Shaping a minibinder against a PemK/MazF family toxin

The surface this binder covers is formed by the target's N-terminal helix, a strand near its C-terminus and the loops nearby, with hydrophobic side chains bordered by polar and charged ones. The target is a PemK/MazF family toxin from a type II toxin-antitoxin system of Cyanophyceae.

Target sequence: MSEMIKFLSYGDIVLVALPSNQPQGHEQEGKKPAIIVGIPKGVTRYPLILLAPLTSKIGKWALENPLMYPKLSPRVDALPQESVVLLDQIRAVDVKRVISYLGSLTSNEYELIQNGLSKIFNINGA

The starting design is an 81-residue minibinder that meets this surface with two helices: NREEERRQRERERRSLLKQLEALRRRLNRVLESPDGDSPEGQREIAEIEQVMAKLLVKLIRLEAENEKQEEEEEEEEEEEQ

Modelled complex:
């Protein structure tokens, strides 16, 4: 198992190489900032992590659904522009797809994501 | 030789892991501290994050080098049969 997965944590902001949902061979997919929203614990079959991508292209769709699209303030070292988290696009990826670490969310910032995740996964009847 | 290189990379990897663990603990203390919102706290957070980012790049490189060497050794063992 990759030792790198031991040092990543939920709430970390990472740059990742995401695979395409489009036809194979499109090399421009792929390097996106994302939030780690899950790291499986214990002995696992593969070194996977759960990510939610970020985008700075914020439209009305995000403003009208802030629970699904939590907004993050800019952070010079990690997020140079205001961004939203795409909780409807959570993906499992191999940790080898992580290119770099960009920073970590505070507990207050991650609480926004946690609230959205609870609704998506129907935890606590939300 | 390859075995000495592997041992050297393993020692470096263990050192990186220990440094990363210490940095994570420091980061969490500042992120949870009331002073973390101050300009000094935010500067410390950024400094820790920058060092963590550099160390993770090194860890990724070392793990890739180990994987490459293991593949070469497996190929050589197969050829010797």
């Amino acid at each position: 198992m990759s030792e790198m997965i031991k040092f990543l944590s939920y709430g970390d902001i990472v740059l990742v190489a995401l695979p395409s949902n489009q036809p194979q061979g499109h090399e421009q997919e792929g390097k996106k900032p994302a939030i780690i929203v899950g790291i499986p614990k214990g002995v696992t079959r593969y070194p996977l992590i759960l990510l939610a991508p970020l985008t700075s292209k914020i439209g009305k769709w995000a403003l009208e659904n802030p629970l699904m699209y939590p907004k993050l303030s800019p952070r010079v070292d990690a997020l140079p522009q205001e961004s939203v988290v795409l909780l409807d696009q959570i993906r499992a990826v191999d940790v080898k797809r992580v290119i770099s670490y960009l920073g970590s969310l505070t507990s207050n910032e991650y609480e926004l994501i946690q609230n959205g995740l609870s609704k998506i996964f129907n935890i606590n009847g939300a | 030789n390859r075995e000495e290189e592997r041992r050297q990379r393993e020692r470096e990897r263990r050192s990186l892991l220990k440094q990363l663990e210490a940095l994570r603990r420091r980061l969490n203390r500042v992120l949870e501290s009331p002073d973390g919102d101050s300009p000094e706290g935010q500067r410390e957070i950024a400094e820790i994050e920058q060092v963590m980012a550099k160390l993770l790049v090194k860890l990724i490189r070392l793990e890739a080098e180990n994987e490459k060497q293991e593949e070469e050794e497996e190929e050589e063992e197969e050829e010797e049969q």

Every structure and outcome here is computed, with a prediction deciding each verdict and no experiment behind it. Each mutant is made from the parent, the best design so far, and compared with it. Changes are always in the binder.

Q: What does aspartate in place of Glu32, in helix 1, do?

A: The modelled interface improves, and this mutant becomes the parent. Glutamate has no lasting contact with the target, whereas aspartate hydrogen-bonds to target Ser107, perhaps because the shorter side chain positions its carboxylate better. Binder Glu63 also settles against target Ser2.

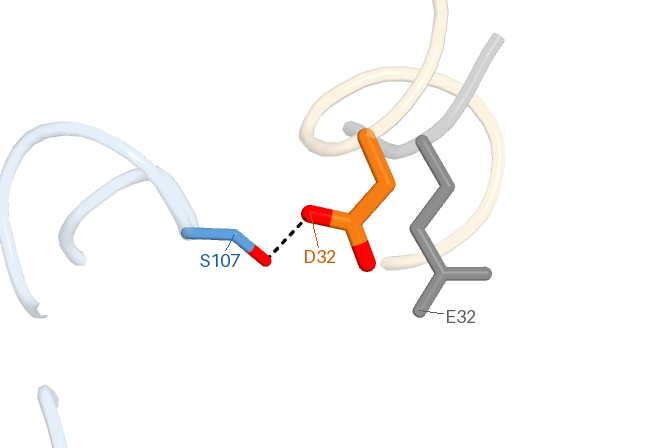
Aspartate in place of Glu32 beside target Ser107, with the old side chain gray, the new one orange and the target blue. Each close-up shows one of several predicted models, with close polar atoms joined by dashes; a bond that most other predictions lack is treated as absent in the text.

Q: How does arginine in place of Gln42, in helix 2, fare?

A: Predicted affinity is about the same, so the parent stays. Neither side chain holds a contact with the target, and a new backbone hydrogen bond between binder Leu31 and target Ser107 brings no evident benefit.

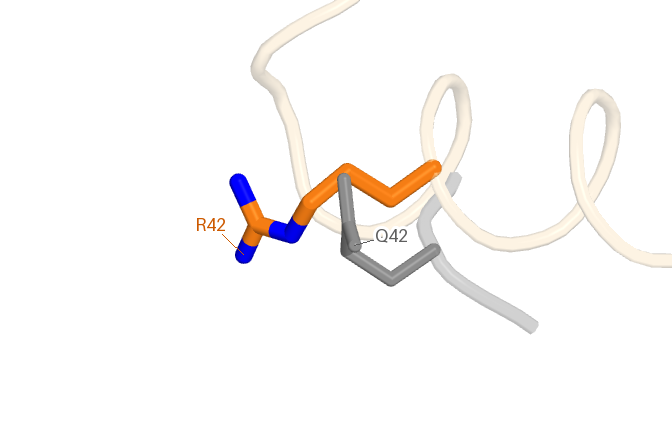
Arginine in place of Gln42, with no target residue near enough to draw.

Q: And lysine in place of Arg24, in helix 1?

A: The modelled interface holds level, and arginine stays. Lysine preserves the salt bridge to target Asp12 and the hydrogen bond to the backbone of target Phe7. It loses packing against that phenylalanine and trades a hydrogen bond to target Ser104 for one to Ser9. Either positive side chain seems to serve.

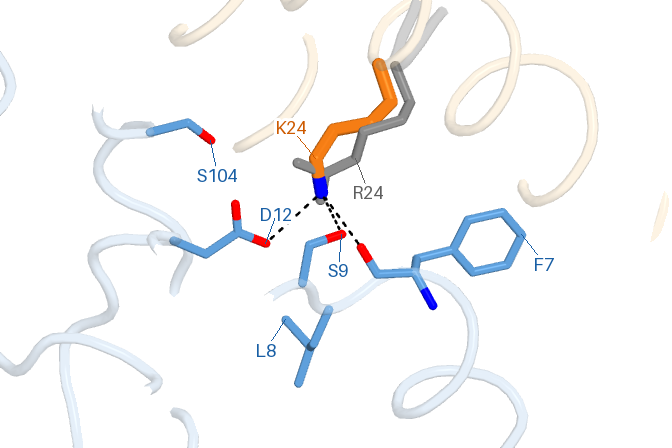
Lysine in place of Arg24, with target Phe7, Ser9, Asp12 and Ser104.

Q: What follows from alanine in place of Leu31, in helix 1?

A: This change is expected to reduce affinity and is dropped. Leucine rests against target Thr106, a contact that alanine's lone methyl group is probably too short to maintain.

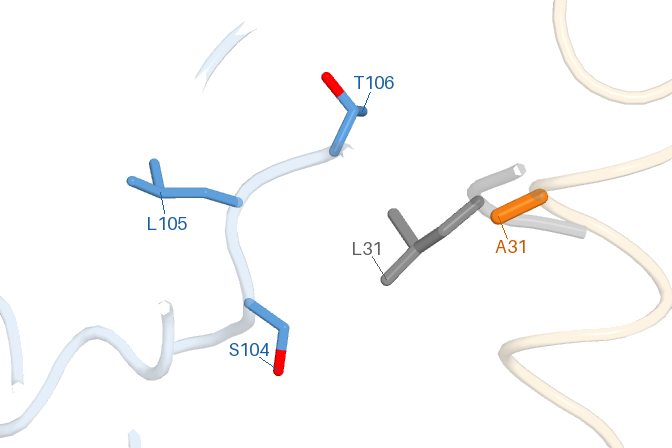
Alanine in place of Leu31, near target Ser104, Leu105 and Thr106.

Q: What about histidine in place of Glu21 in helix 1, together with phenylalanine in place of Leu56 in helix 2?

A: The pair is expected to enhance affinity, and both changes enter the parent. Leucine already touches target Met4, Phe7 and Tyr101. The larger ring keeps these and reaches target Leu8, Val98 and Ser100, plausibly filling a mostly hydrophobic patch more completely. Histidine grazes target Lys6 and Phe7, where glutamate has no stable contact, while binder Arg24 loses its hydrogen bond to target Ser104. Since the changes arrive together, neither can take the credit alone.

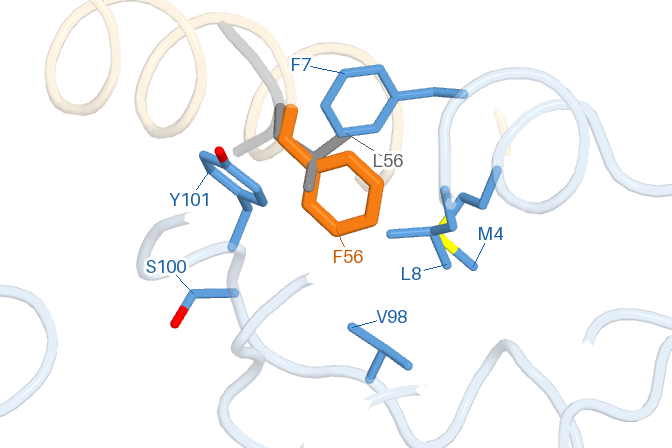
Phenylalanine in place of Leu56, among target Met4, Phe7, Leu8, Val98, Ser100 and Tyr101.

Q: What happens with tyrosine in place of Glu49, in helix 2?

A: Expected affinity hardly moves, and glutamate is kept. Tyrosine gives up the salt bridge to target Arg75 but adds packing against target Val76 and Ala78, and it still hydrogen-bonds to the backbone of target Ser104. With contacts also won and lost elsewhere, the effects may cancel.

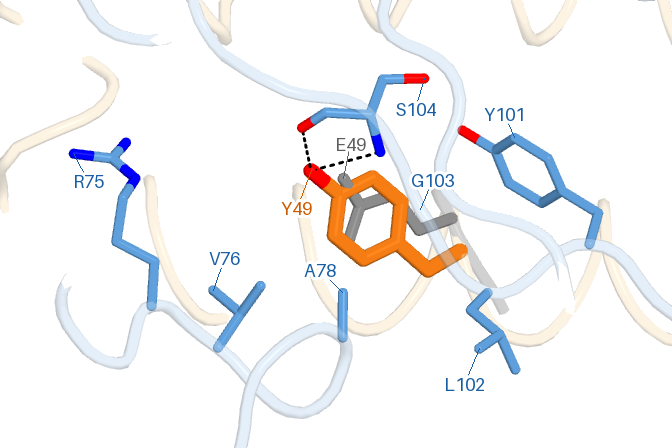
Tyrosine in place of Glu49, with target Arg75, Val76, Ala78, Tyr101 and Ser104.

Q: How does isoleucine in place of Leu31 compare?

A: The modelled interface is much the same, and leucine remains. Both lie against target Ser104 and Thr106, suggesting that hydrophobic side chains of this size are interchangeable here.

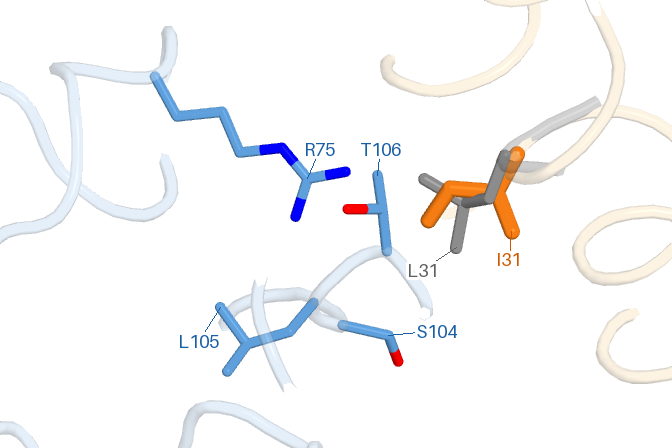
Isoleucine in place of Leu31, near target Arg75, Ser104, Leu105 and Thr106.

Q: What comes of glutamine in place of Asn28, in helix 1?

A: The modelled interface improves, making this the new parent. Asparagine has no persistent partner, while glutamine, a methylene longer, brushes target Leu105, Thr106 and Ser107. Binder Asp32 also gains a hydrogen bond to the backbone of target Ser107, so the benefit may be partly indirect.

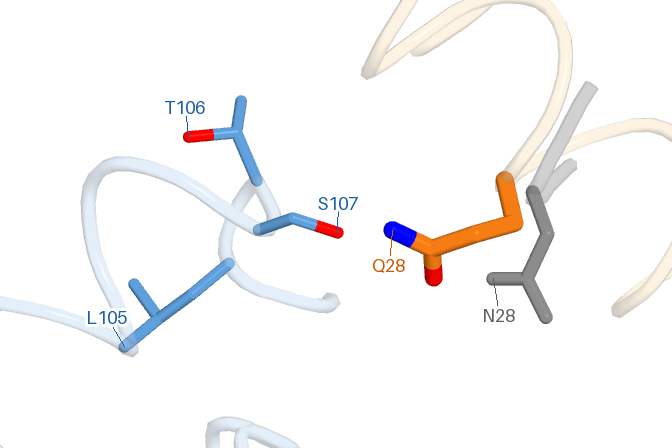
Glutamine in place of Asn28, beside target Leu105, Thr106 and Ser107.

Q: And aspartate in place of Glu63, in helix 2?

A: No real shift in affinity is predicted, so the parent stands. Both acids hydrogen-bond to target Ser2 and the backbone of target Glu3. Aspartate adds a bond to the backbone of target Met4, but sits near the negative charge of target Glu3, which may offset the gain.

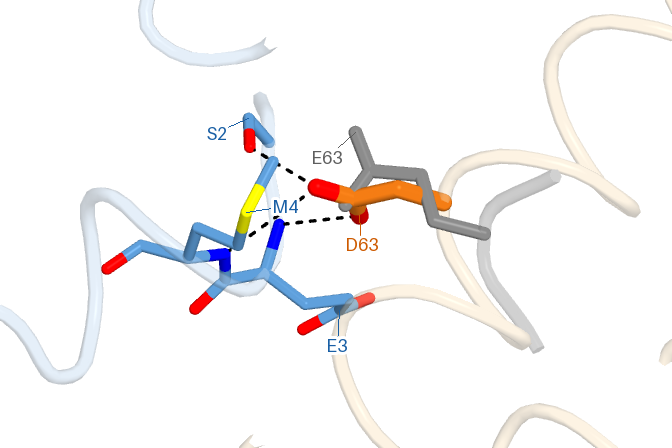
Aspartate in place of Glu63, with target Ser2, Glu3 and Met4.

Q: What does isoleucine in place of Ala53, in helix 2, do?

A: The modelled interface deteriorates, and alanine stays. Isoleucine keeps the contact with target Tyr101 and adds target Leu102. Elsewhere, new hydrogen bonds form, while binder Asp32 loses its bond to the backbone of target Ser107. The bulky, branched side chain may shift how the helices sit, but the contacts do not clearly explain the result.

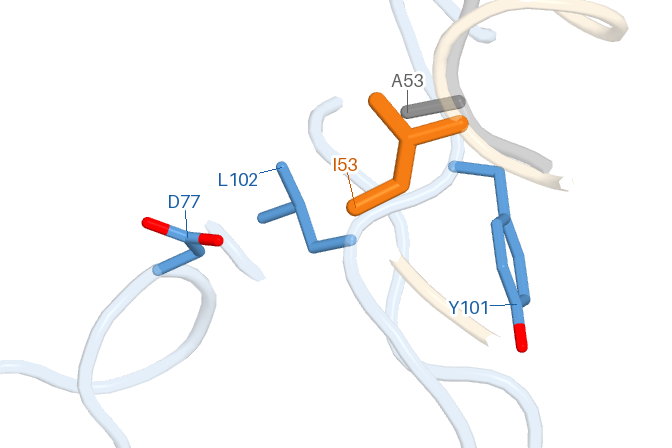
Isoleucine in place of Ala53, near target Asp77, Tyr101 and Leu102.

Q: How does leucine in place of Ile60, in helix 2, fare?

A: Computed affinity is essentially unchanged, and isoleucine is retained. Both isomers lean on target Met4, which seems indifferent to their branching.

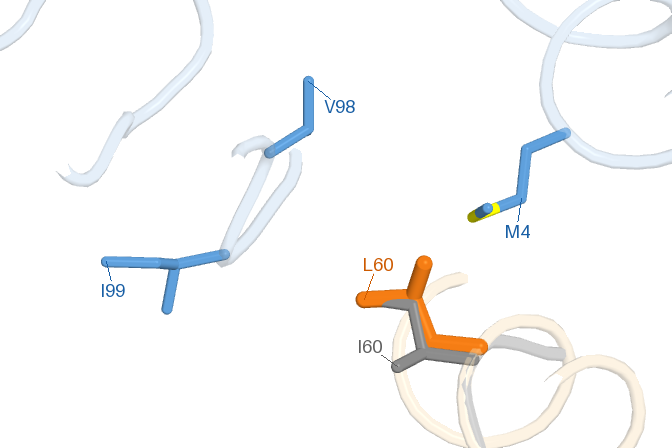
Leucine in place of Ile60, with target Met4, Val98 and Ile99.

Q: What about threonine in place of Leu31?

A: It is expected to reduce affinity and is left behind. Threonine still touches target Thr106 but loses Ser104, and binder Asp32 lets go of the backbone of target Ser107. Taken with alanine and isoleucine, this suggests that the position needs a fairly large hydrophobic side chain.

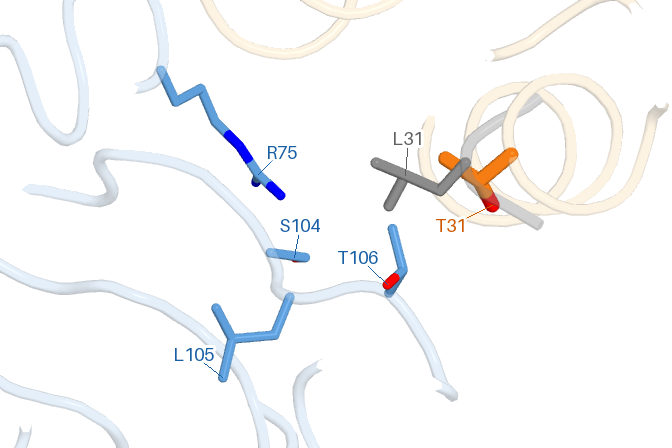
Threonine in place of Leu31, near target Arg75, Ser104, Leu105 and Thr106.

Q: What happens with phenylalanine in place of Leu20, in helix 1?

A: The change is expected to enhance affinity and joins the parent. Leucine meets only target Phe7, whereas the ring reaches target Tyr101 too, plausibly completing an aromatic cluster. Binder Leu16 and Leu17 now lie against target Phe7, and binder His21 hydrogen-bonds to the backbone of target Lys6, although binder Arg24, Met52 and Leu59 lose some packing.

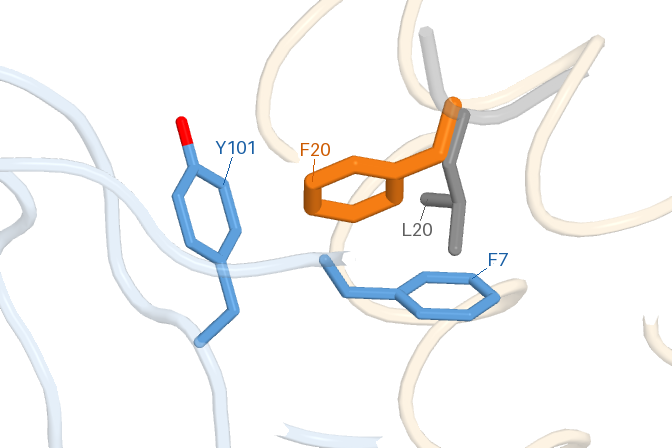
Phenylalanine in place of Leu20, beside target Phe7 and Tyr101.

Q: What follows from leucine in place of Phe20, combined with arginine in place of Gln42?

A: The modelled interface deteriorates sharply, and neither change is kept. Position 20 loses target Tyr101, and binder Leu16 parts from target Phe7. Position 42 has no lasting contact either way and made little difference earlier, so the missing ring is the likelier cause.

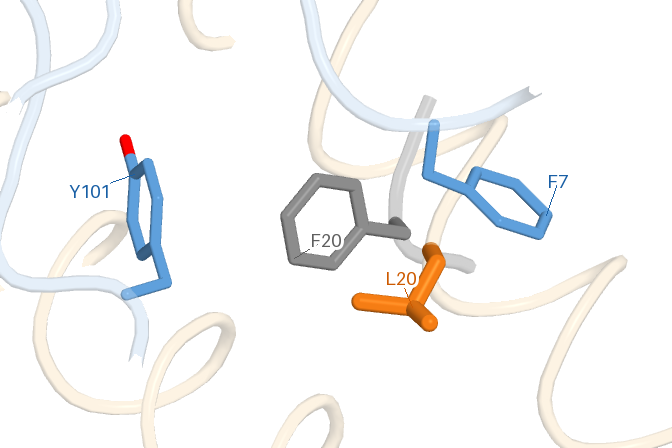
Leucine in place of Phe20, beside target Phe7 and Tyr101.

Q: What does arginine in place of Gln42 do alone in this parent?

A: Predicted affinity stays level, and glutamine remains. Arginine merely skims target Pro74. This supports attributing the preceding loss to the change at position 20.

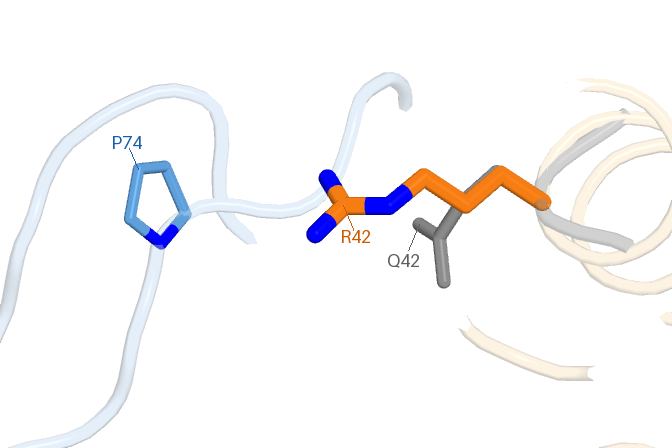
Arginine in place of Gln42, near target Pro74.

Q: How about asparagine in place of Gly36 in the loop, with arginine in place of Gln50 in helix 2?

A: The modelled interface is about as good as before, and the parent stands. Position 36 makes no stable contact in either form. At position 50, a hydrogen bond to target Asp77 becomes a salt bridge, whose attraction may be offset by the cost of shedding water from the charges.

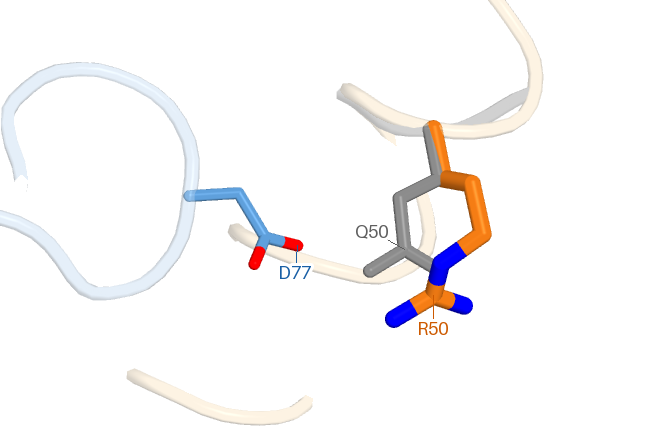
Arginine in place of Gln50, beside target Asp77.

Q: What does aspartate in place of Glu63 do in the current parent?

A: Again little change in affinity is expected, and glutamate stays. Its hydrogen bond, now to the backbone of target Met1, gives way to glancing contacts with target Ser2 and Met4. Binder Arg13 loses both a salt bridge to target Glu3 and an unfavorable approach to target Lys6, which may balance out.

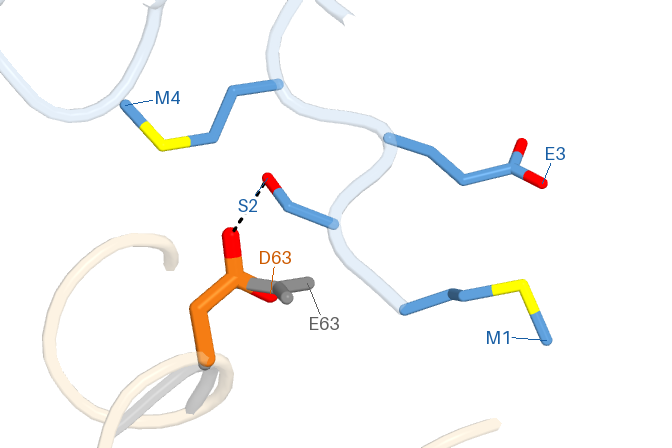
Aspartate in place of Glu63, with target Met1, Ser2, Glu3 and Met4.

Q: And arginine in place of Gln42, together with glycine in place of Ala53?

A: The modelled interface holds steady, and neither change is adopted. Position 42 finds no regular partner, and glycine only grazes target Tyr101, against which alanine packs. Given the isoleucine mutant, position 53 seems to tolerate losing bulk better than gaining it.

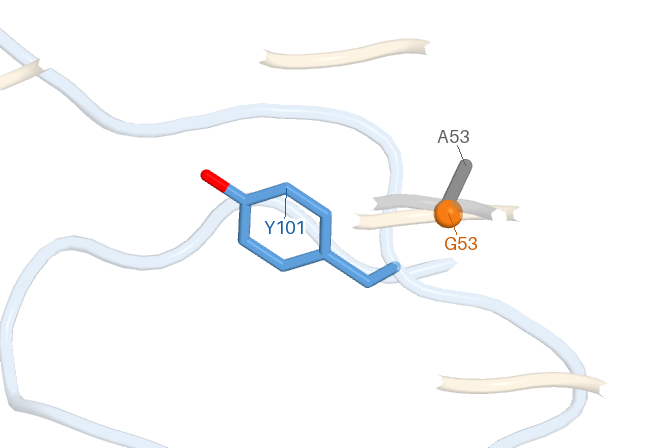
Glycine in place of Ala53, beside target Tyr101.

The best design overall is the parent carrying Phe20, His21, Gln28, Asp32 and Phe56. Its interface is predicted with confidence and is computed to be far better than that of the starting design.

Final sequence: NREEERRQRERERRSLLKQFHALRRRLQRVLDSPDGDSPEGQREIAEIEQVMAKLFVKLIRLEAENEKQEEEEEEEEEEEQ

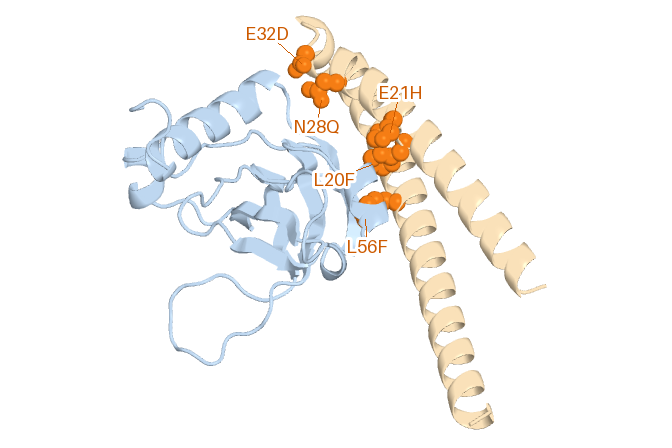
The whole final complex, with the target pale blue, the binder pale orange and the side chains that differ from the start as orange spheres.

What, then, does this target want? The predictions favor aromatic and hydrophobic packing over target Met4, Phe7 and Tyr101. Binder Phe20 has the clearest support, while Phe56 reaches widest across the patch, though its benefit is seen only together with His21. Along target Ser104 to Ser107, they favor leucine or isoleucine at binder position 31, aspartate at 32 and glutamine at 28, which in the final model hydrogen-bonds to the backbone of target Leu105.

The charged contacts allow more latitude in the models: arginine or lysine at binder position 24 pairs with target Asp12, glutamate or tyrosine serves at 49, and none of the changes at 42, 50 or 63 shows a benefit. The predictions argue against shrinking position 31 to alanine or threonine, enlarging position 53 to isoleucine, and giving up the ring at position 20.